The starting design was a nanobody modelled against a bacterial addiction module antidote protein of the HigA family. Every effect on binding described here, like every structure, was computed rather than measured.

Target sequence: MAMKKPPHPGRQIRTALEAAGMNITDGAAHLGVTRNTLSRVVNGLAGISPEMAIRLAKAFGGTPDIWVRMQAGYDLAQAMAHQDKIKVTPLKYAQTGKEIRVD

Starting nanobody: QVQLQESGGGLVQAGGSLRLSCAASAADISSFLLGWYRQAPGKERAAAAAAFPDGSTHAADSVKGRFTISRDNAKNTVYLQMNSLKPEDTAVYYCAALVVYPGVTLYWGQGTQVTVSS

Here is the predicted structure of the unmutated complex.
Amino acid sequence: MAMKKPPHPGRQIRTALEAAGMNITDGAAHLGVTRNTLSRVVNGLAGISPEMAIRLAKAFGGTPDIWVRMQAGYDLAQAMAHQDKIKVTPLKYAQTGKEIRVD
Amino acid sequence: QVQLQESGGGLVQAGGSLRLSCAASAADISSFLLGWYRQAPGKERAAAAAAFPDGSTHAADSVKGRFTISRDNAKNTVYLQMNSLKPEDTAVYYCAALVVYPGVTLYWGQGTQVTVSS
């Protein structure tokens, strides 16, 4: 199954907590954050900050950039769903006799 | 793709001990969260113990003080030492590894039966 809309990274964190046999309270203590901080990320109310990515990598494995990329991929997918509402005015350039290909 | 193979299960009397081993191949486990899970007849699979990459561990309340998870990264192996076994510990025990890339995935072993007789 190929999906264009990745799940919020909070689901990935929930999977890791469940794998460790931890509830949110235990997970927050392990990660060194408040229960509310972790709950917000797990439930999709907040994103994975760079600091949280470091904590998640130390606790559950991977590297901080993998966790950051999960969040960035999610954020980009959300933005792409509404890309037609994002307007950009192109800059005009003087041509020097060369054909410019824009893909 | 990590491959996991459990061993060390068997029949043991109540009060006895067993040591389960889980050999990993096809990937180095040193950076993985590792766990032991068990499934008794008619019940859902449940986490028994976990070993985190930083060396810390977590055990379910039902086995705390009796079961100890450990890892030997040089041997690519994770262990479950089970002491003071009770008939209710009878279950199929599964080794699992949590792999983070490109997303979070659990890889499971085939399971090993532990039977505790009175």

Residues are numbered sequentially along each chain, not by an antibody scheme. The nanobody lay across a largely nonpolar surface of helices and short loops. Its CDR1 residue Leu33 rested on target Ala20 and Phe60, and framework Tyr37 hydrogen-bonded to the backbone of target Ala19. CDR2 covered target Ala20 to Met22, His30, Ala59 and Phe60. CDR3 ran along the target helix from Gln12 to Ala19 and reached across to Gly61, Gly62, Ile66 and Trp67. Each mutant was compared with the parent, meaning the best design up to that point.

The first mutant, p.Phe52Trp, enlarged a CDR2 ring that sat among target Ala20, Met22, His30 and Phe60. Predicted affinity fell. The complex could not be modelled reliably, so no new contacts could be read, but the indole may have been too bulky for this site.

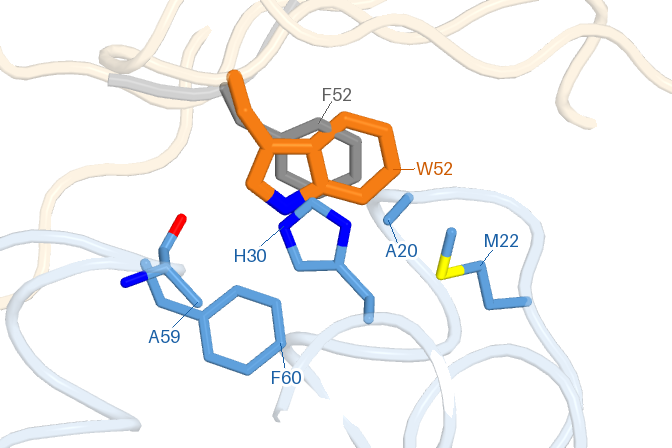
The p.Phe52Trp replacement beside target Ala20, Met22, His30 and Phe60, with the old side chain gray, the new one orange and target residues blue. Only one of the repeated predictions is pictured each time, with dashes for its possible hydrogen bonds; only those that persist from model to model count as bonds in the text.

In CDR3, p.Gly103Glu added a side chain where glycine had only grazed target Gln12 and Met70. The modelled interface improved, and this mutant became the parent. Glu103 lay loosely near target Met3, Pro7 and Gln12, while binder Val104 gained contact with target Ala16. Such light contacts hardly explained the gain; replacing a flexible glycine may have steadied the loop.

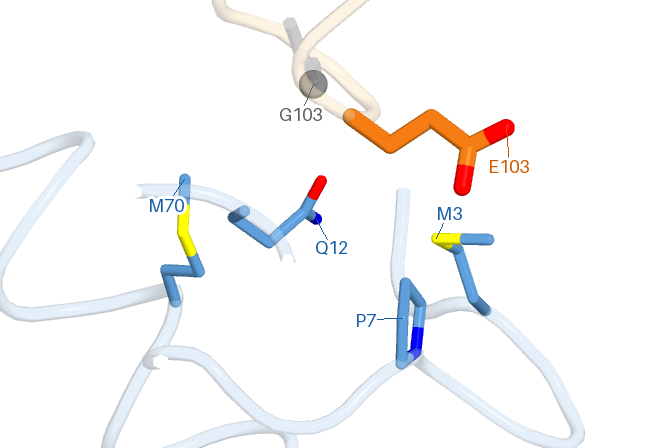
The p.Gly103Glu replacement near target Met3, Pro7, Gln12 and Met70.

The mutant p.Val100Ile/p.Leu106Tyr enlarged two CDR3 residues: the valine against target Gly61, Gly62 and Trp67, and the leucine against target Ala19. Predicted affinity decreased. Ile100 traded the glycines for target Phe60, Tyr106 added target Thr15, and binder Val104 lost target Ala16 and Trp67. The extra bulk may have displaced the loop, though neither replacement could be singled out.

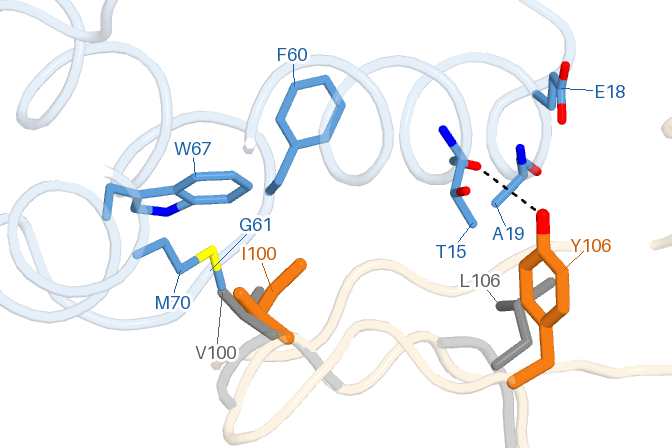
The p.Val100Ile/p.Leu106Tyr replacements with target Thr15, Ala19, Phe60, Gly61 and Trp67.

Two aromatics became small polar residues in p.Phe52Asn/p.Tyr101Ser. Phe52 had filled the site by target Met22 and Phe60, while Tyr101 in CDR3 had touched target Ile66 and hydrogen-bonded to the backbone of target Met1. Predicted affinity fell sharply, and no dependable binding mode emerged. Losing both rings probably removed too much nonpolar surface.

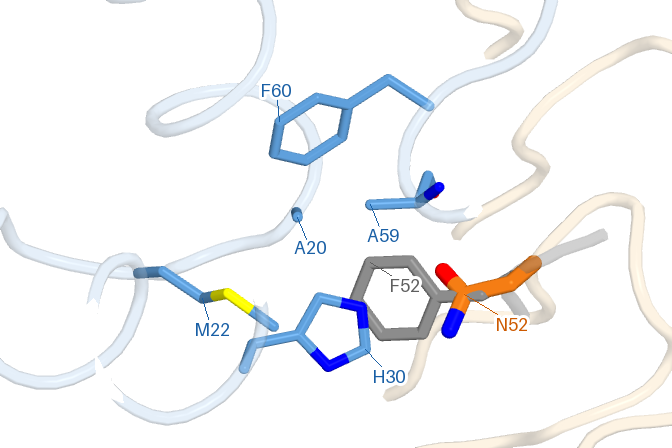
The p.Phe52Asn replacement among target Ala20, Met22, His30 and Phe60.

Next came p.His58Arg/p.Val104Ala. The CDR2 histidine had touched target Met22 and hydrogen-bonded to the Gly21 backbone; the valine had touched target Gln12, Thr15, Ala16 and Trp67. Predicted affinity was essentially unchanged, and the parent stayed. Arg58 kept the hydrogen bond and formed a salt bridge with target Asp26. Ala104 retained its position's backbone hydrogen bond to target Gln12 but lost Ala16 and Trp67, so gains and losses may have cancelled.

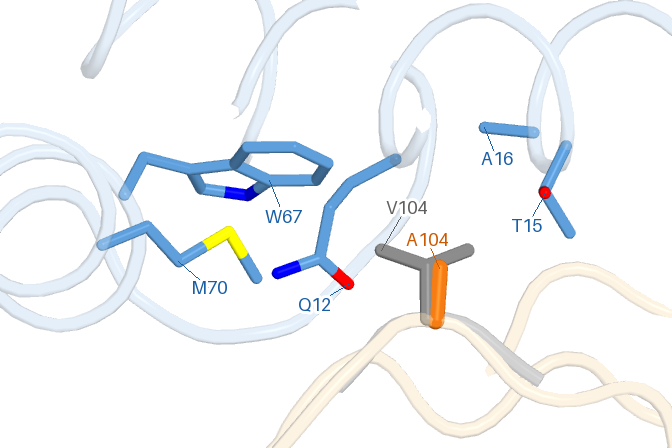
The p.Val104Ala replacement beside target Gln12, Thr15, Ala16 and Trp67.

On its own, p.Val100Ser put a hydroxyl where valine had nestled against target Gly61, Gly62 and Trp67. The modelled interface deteriorated severely, leaving no trustworthy placement. Glycines let a neighbouring side chain approach the backbone closely, and serine was probably too small and polar to fill that space beside the tryptophan.

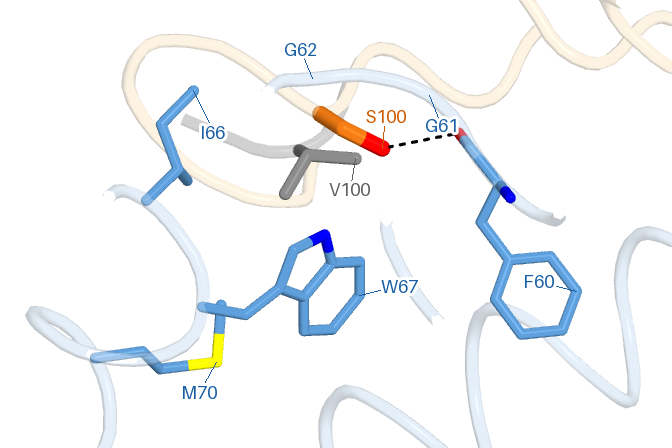
The p.Val100Ser replacement near target Gly61, Gly62 and Trp67.

The mutant p.Phe52Arg/p.Leu106Ile altered the ring beside target Ala20, Met22, His30 and Phe60, together with the leucine on target Ala19. Predicted affinity dropped. Arg52 held only target Met22, and binder His58 lost both that residue and its hydrogen bond, whereas Ile106 added target Thr15. The lost contacts clustered in CDR2, hinting that a flexible, charged chain substituted poorly for the ring.

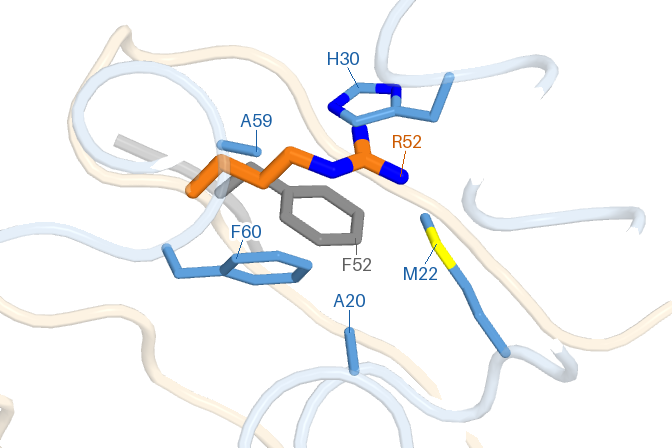
The p.Phe52Arg replacement with target Ala20, Met22, His30 and Phe60.

Both replacements in p.Val104Thr/p.Leu106Pro faced the target helix, where valine had touched Gln12, Thr15 and Ala16, plus nearby Trp67, and leucine had touched Ala19. The modelled interface deteriorated. Thr104 made an extra hydrogen bond to target Gln12 but lost Trp67, and Pro106 only brushed target Thr15. The new bond apparently could not make up for the reduced nonpolar contact or proline's backbone constraint.

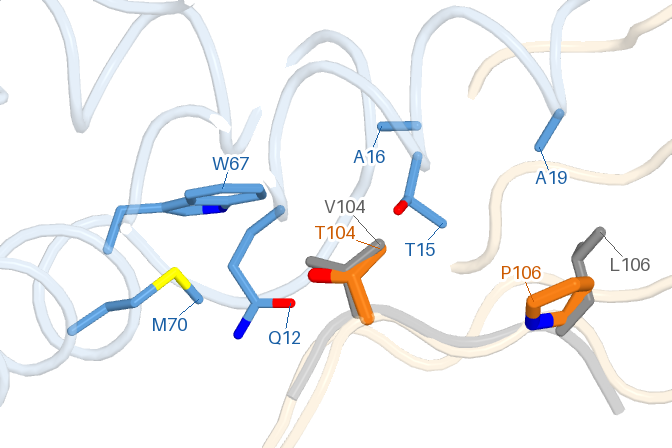
The p.Val104Thr/p.Leu106Pro replacements along target Gln12, Thr15, Ala16 and Ala19.

Two peripheral residues changed in p.Ser31Met/p.Glu103Asn: the CDR1 serine had skimmed target Gly61 and Gly62, and the glutamate target Met3, Pro7 and Gln12. Predicted affinity held about level, so neither replacement was kept. Met31 remained marginal, while Asn103 drew closer to the same target residues and hydrogen-bonded to Gln12. This suggested that a negative charge at 103 was not essential.

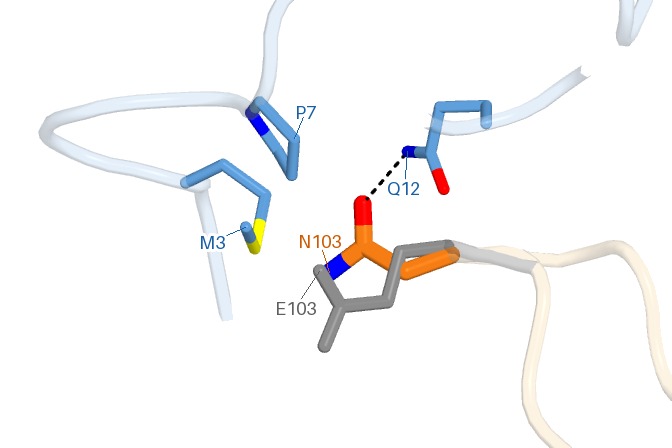
The p.Glu103Asn replacement near target Met3, Pro7 and Gln12.

The mutant p.Ser31Thr/p.His58Tyr changed the same outlying serine and the histidine that engaged target Gly21 and Met22. Predicted affinity decreased greatly. Thr31 stayed at the margin, but Tyr58 lost the backbone hydrogen bond and only grazed target Ala20 and Gly21; binder Ala50 and Phe52 also lost contacts. The larger ring may have fitted this target loop badly, although it was not tested alone.

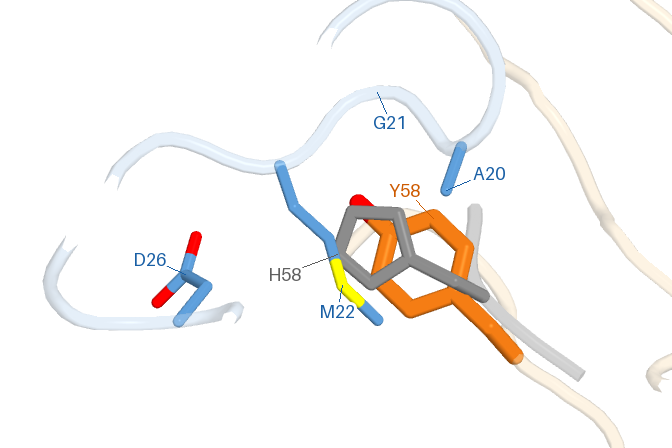
The p.His58Tyr replacement beside target Ala20, Gly21, Met22 and Asp26.

In p.Pro102Gly, glycine replaced a CDR3 proline that had made only fleeting contact with target Met3 and Gln12. The modelled interface was about as good as before, and the parent was retained. Gly102 lay loosely near target Ile66 and Met70. Binder Leu33 picked up target Ala20 while binder Tyr101 and Val104 lost contacts, consistent with a roughly even trade.

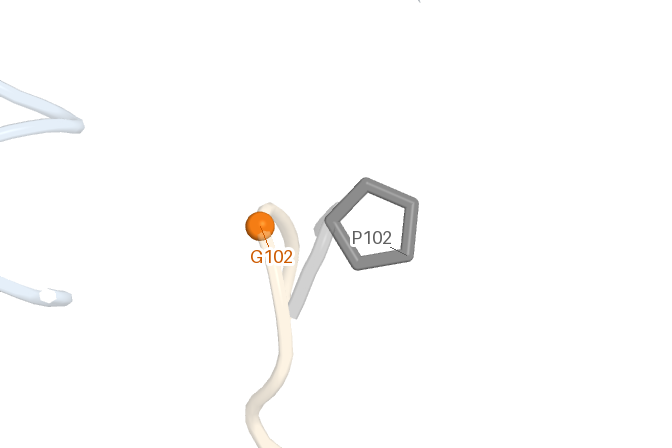
The p.Pro102Gly replacement, with no target residue near enough to be drawn.

The mutant p.Leu33Ile/p.Asp54Phe reshaped the leucine resting on target Phe60 and replaced a CDR2 aspartate at the fringe of target His30 and Lys58. Predicted affinity fell steeply, and the nanobody could not be placed with confidence. Either branching nearer the backbone at 33 or a bulky ring in place of the charge at 54 could have been responsible.

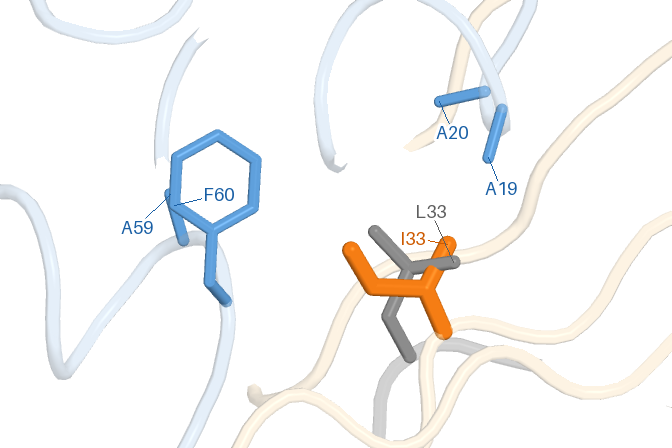
The p.Leu33Ile replacement near target Ala19, Ala20, Ala59 and Phe60.

Two earlier replacements met in p.His58Arg/p.Pro102Gly, at the histidine on target Gly21 and Met22 and the proline near target Met3 and Gln12. Predicted affinity rose, making this the new parent. Arg58 kept the Gly21 hydrogen bond and again paired with target Asp26, while binder Leu33 and Leu98 gained contact with target Ala19. Since Gly102 alone had been neutral, the salt bridge probably contributed, perhaps helped by a more flexible CDR3.

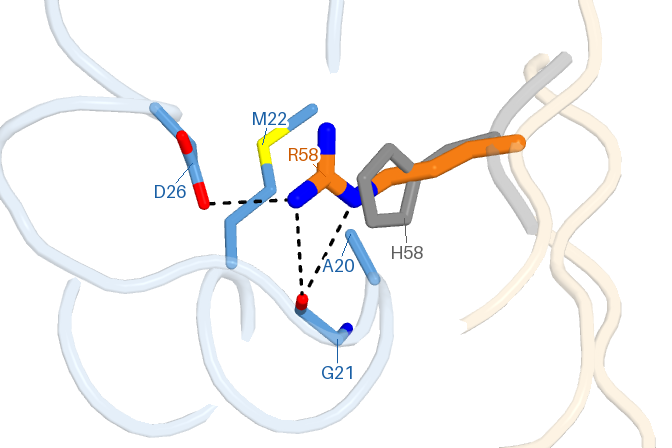
The p.His58Arg replacement with target Gly21, Met22 and Asp26.

Within CDR3, p.Leu98Phe/p.Glu103Asn changed the leucine on target Ala16 and Ala19 and the glutamate loosely facing target Gln12. The modelled interface deteriorated. Phe98 added target Thr15 and Phe60, but binder Leu33 lost target Ala19 and Phe60, and Asn103 made only faint contact. The ring may have taken over its neighbour's contacts instead of filling empty space.

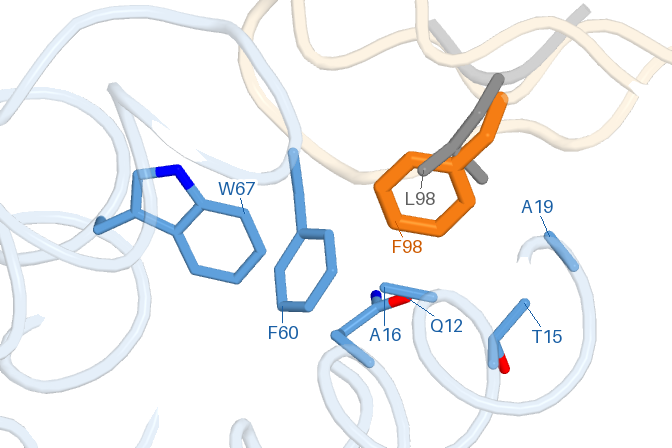
The p.Leu98Phe replacement among target Thr15, Ala16, Ala19 and Phe60.

The mutant p.Pro53Val/p.Val100Leu altered the CDR2 proline on target Ala59 and Phe60 and the valine on target Gly61, Gly62 and Trp67. Predicted affinity decreased. Binder Val53 and Asp54 formed backbone hydrogen bonds to target Ala59 and Lys58, and Leu100 traded target Gly61 for Ile66. However, binder Leu33 lost target Ala19 and Ala20, and Arg58 lost its Gly21 bond, suggesting that one side of the interface tightened at the other's expense.

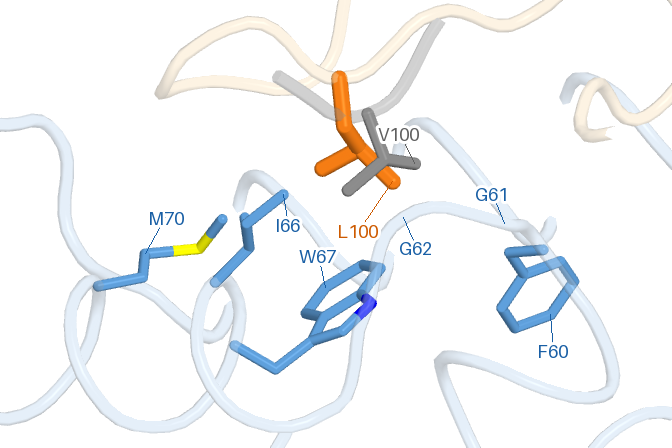
The p.Val100Leu replacement beside target Gly61, Gly62, Ile66 and Trp67.

In p.Val104Ala/p.Leu106Ile, the valine had touched target Gln12, Thr15 and Trp67, and the leucine only target Ala19. Predicted affinity increased, and both replacements passed into the parent. Ala104 gave up Trp67 but kept the backbone bond to Gln12, and Ile106 spanned target Thr15, Glu18 and Ala19. Binder Leu98 reached target Phe60, though Arg58 lost its Gly21 bond. Together, the pair may have seated CDR3 better along the helix.

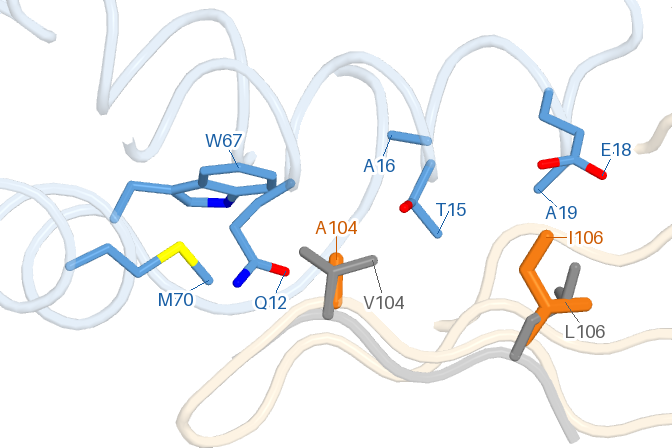
The p.Val104Ala/p.Leu106Ile replacements along target Gln12, Thr15, Glu18 and Ala19.

The mutant p.Arg58His/p.Ile106Val shortened the arginine paired with target Asp26 and the isoleucine on target Thr15, Glu18 and Ala19. The modelled interface deteriorated markedly, and the nanobody shifted position. His58 regained the Gly21 hydrogen bond but made no salt bridge, Val106 had no stable contact, and binder Leu33 came away from the target. Weakening two separate anchors at once probably allowed the movement.

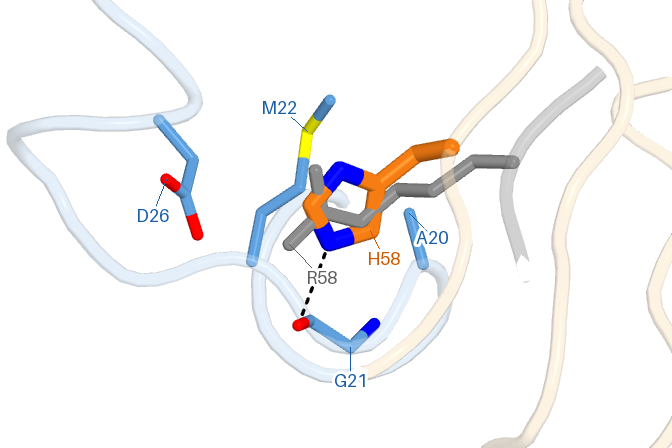
The p.Arg58His replacement near target Gly21, Met22 and Asp26.

The mutant p.Val100Ser/p.Ala104Pro replaced the valine on target Gly61, Gly62 and Trp67 and the alanine whose backbone bonded to target Gln12. Predicted affinity fell by a wide margin. Ser100 hydrogen-bonded to the backbone of target Phe60 but lost the valine's contacts. Pro104 touched target Gln12, Trp67 and Met70 but, having no amide hydrogen to donate, lost the backbone bond. Both losses plausibly mattered, and serine had already been damaging alone.

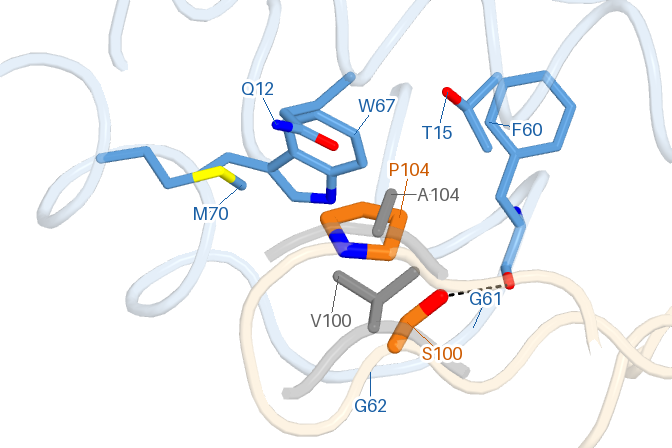
The p.Val100Ser/p.Ala104Pro replacements with target Gln12, Phe60, Gly61, Gly62 and Trp67.

The best design overall was p.His58Arg/p.Pro102Gly/p.Gly103Glu/p.Val104Ala/p.Leu106Ile. Its predicted affinity was far above that of the starting nanobody, although the modelled interface carried only moderate confidence.

Final nanobody: QVQLQESGGGLVQAGGSLRLSCAASAADISSFLLGWYRQAPGKERAAAAAAFPDGSTRAADSVKGRFTISRDNAKNTVYLQMNSLKPEDTAVYYCAALVVYGEATIYWGQGTQVTVSS

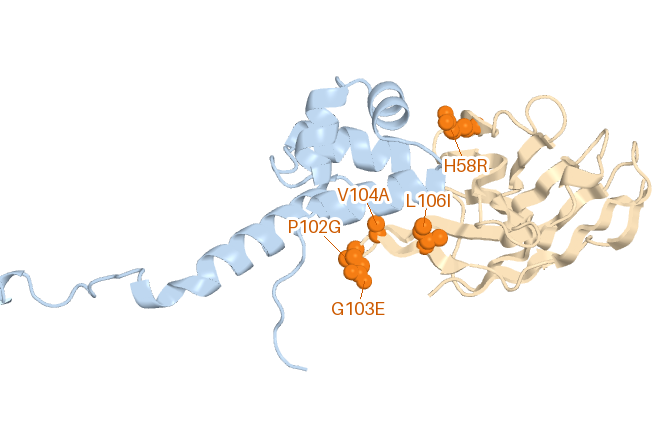
The final complex, with the target pale blue, the nanobody pale orange and the side chains that differ from the start shown as orange spheres.

For this target, the predictions favored a closely fitted nonpolar core: binder Phe52 against target Ala20, Met22 and His30, Val100 against target Gly61, Gly62 and Trp67, and Leu33 and Leu98 over target Ala19 and Phe60. Along the helix they favored a small residue at 104, with its backbone free to bond to target Gln12, paired with isoleucine at 106. At the edges, they preferred arginine at 58 to reach target Asp26, in company with Gly102, and glutamate over glycine at 103. Binder Tyr37 bonded to the target backbone in both the starting and final designs but was never varied.

The predictions disfavored tryptophan at 52 and serine at 100 most directly. Mutants with polar residues at 52, larger ones at 98 or 100, tyrosine at 58, proline at 104, or tyrosine, proline or valine at 106 also lost predicted affinity, though each carried a second replacement. New hydrogen bonds did not compensate in the models when the surrounding nonpolar fit was lost.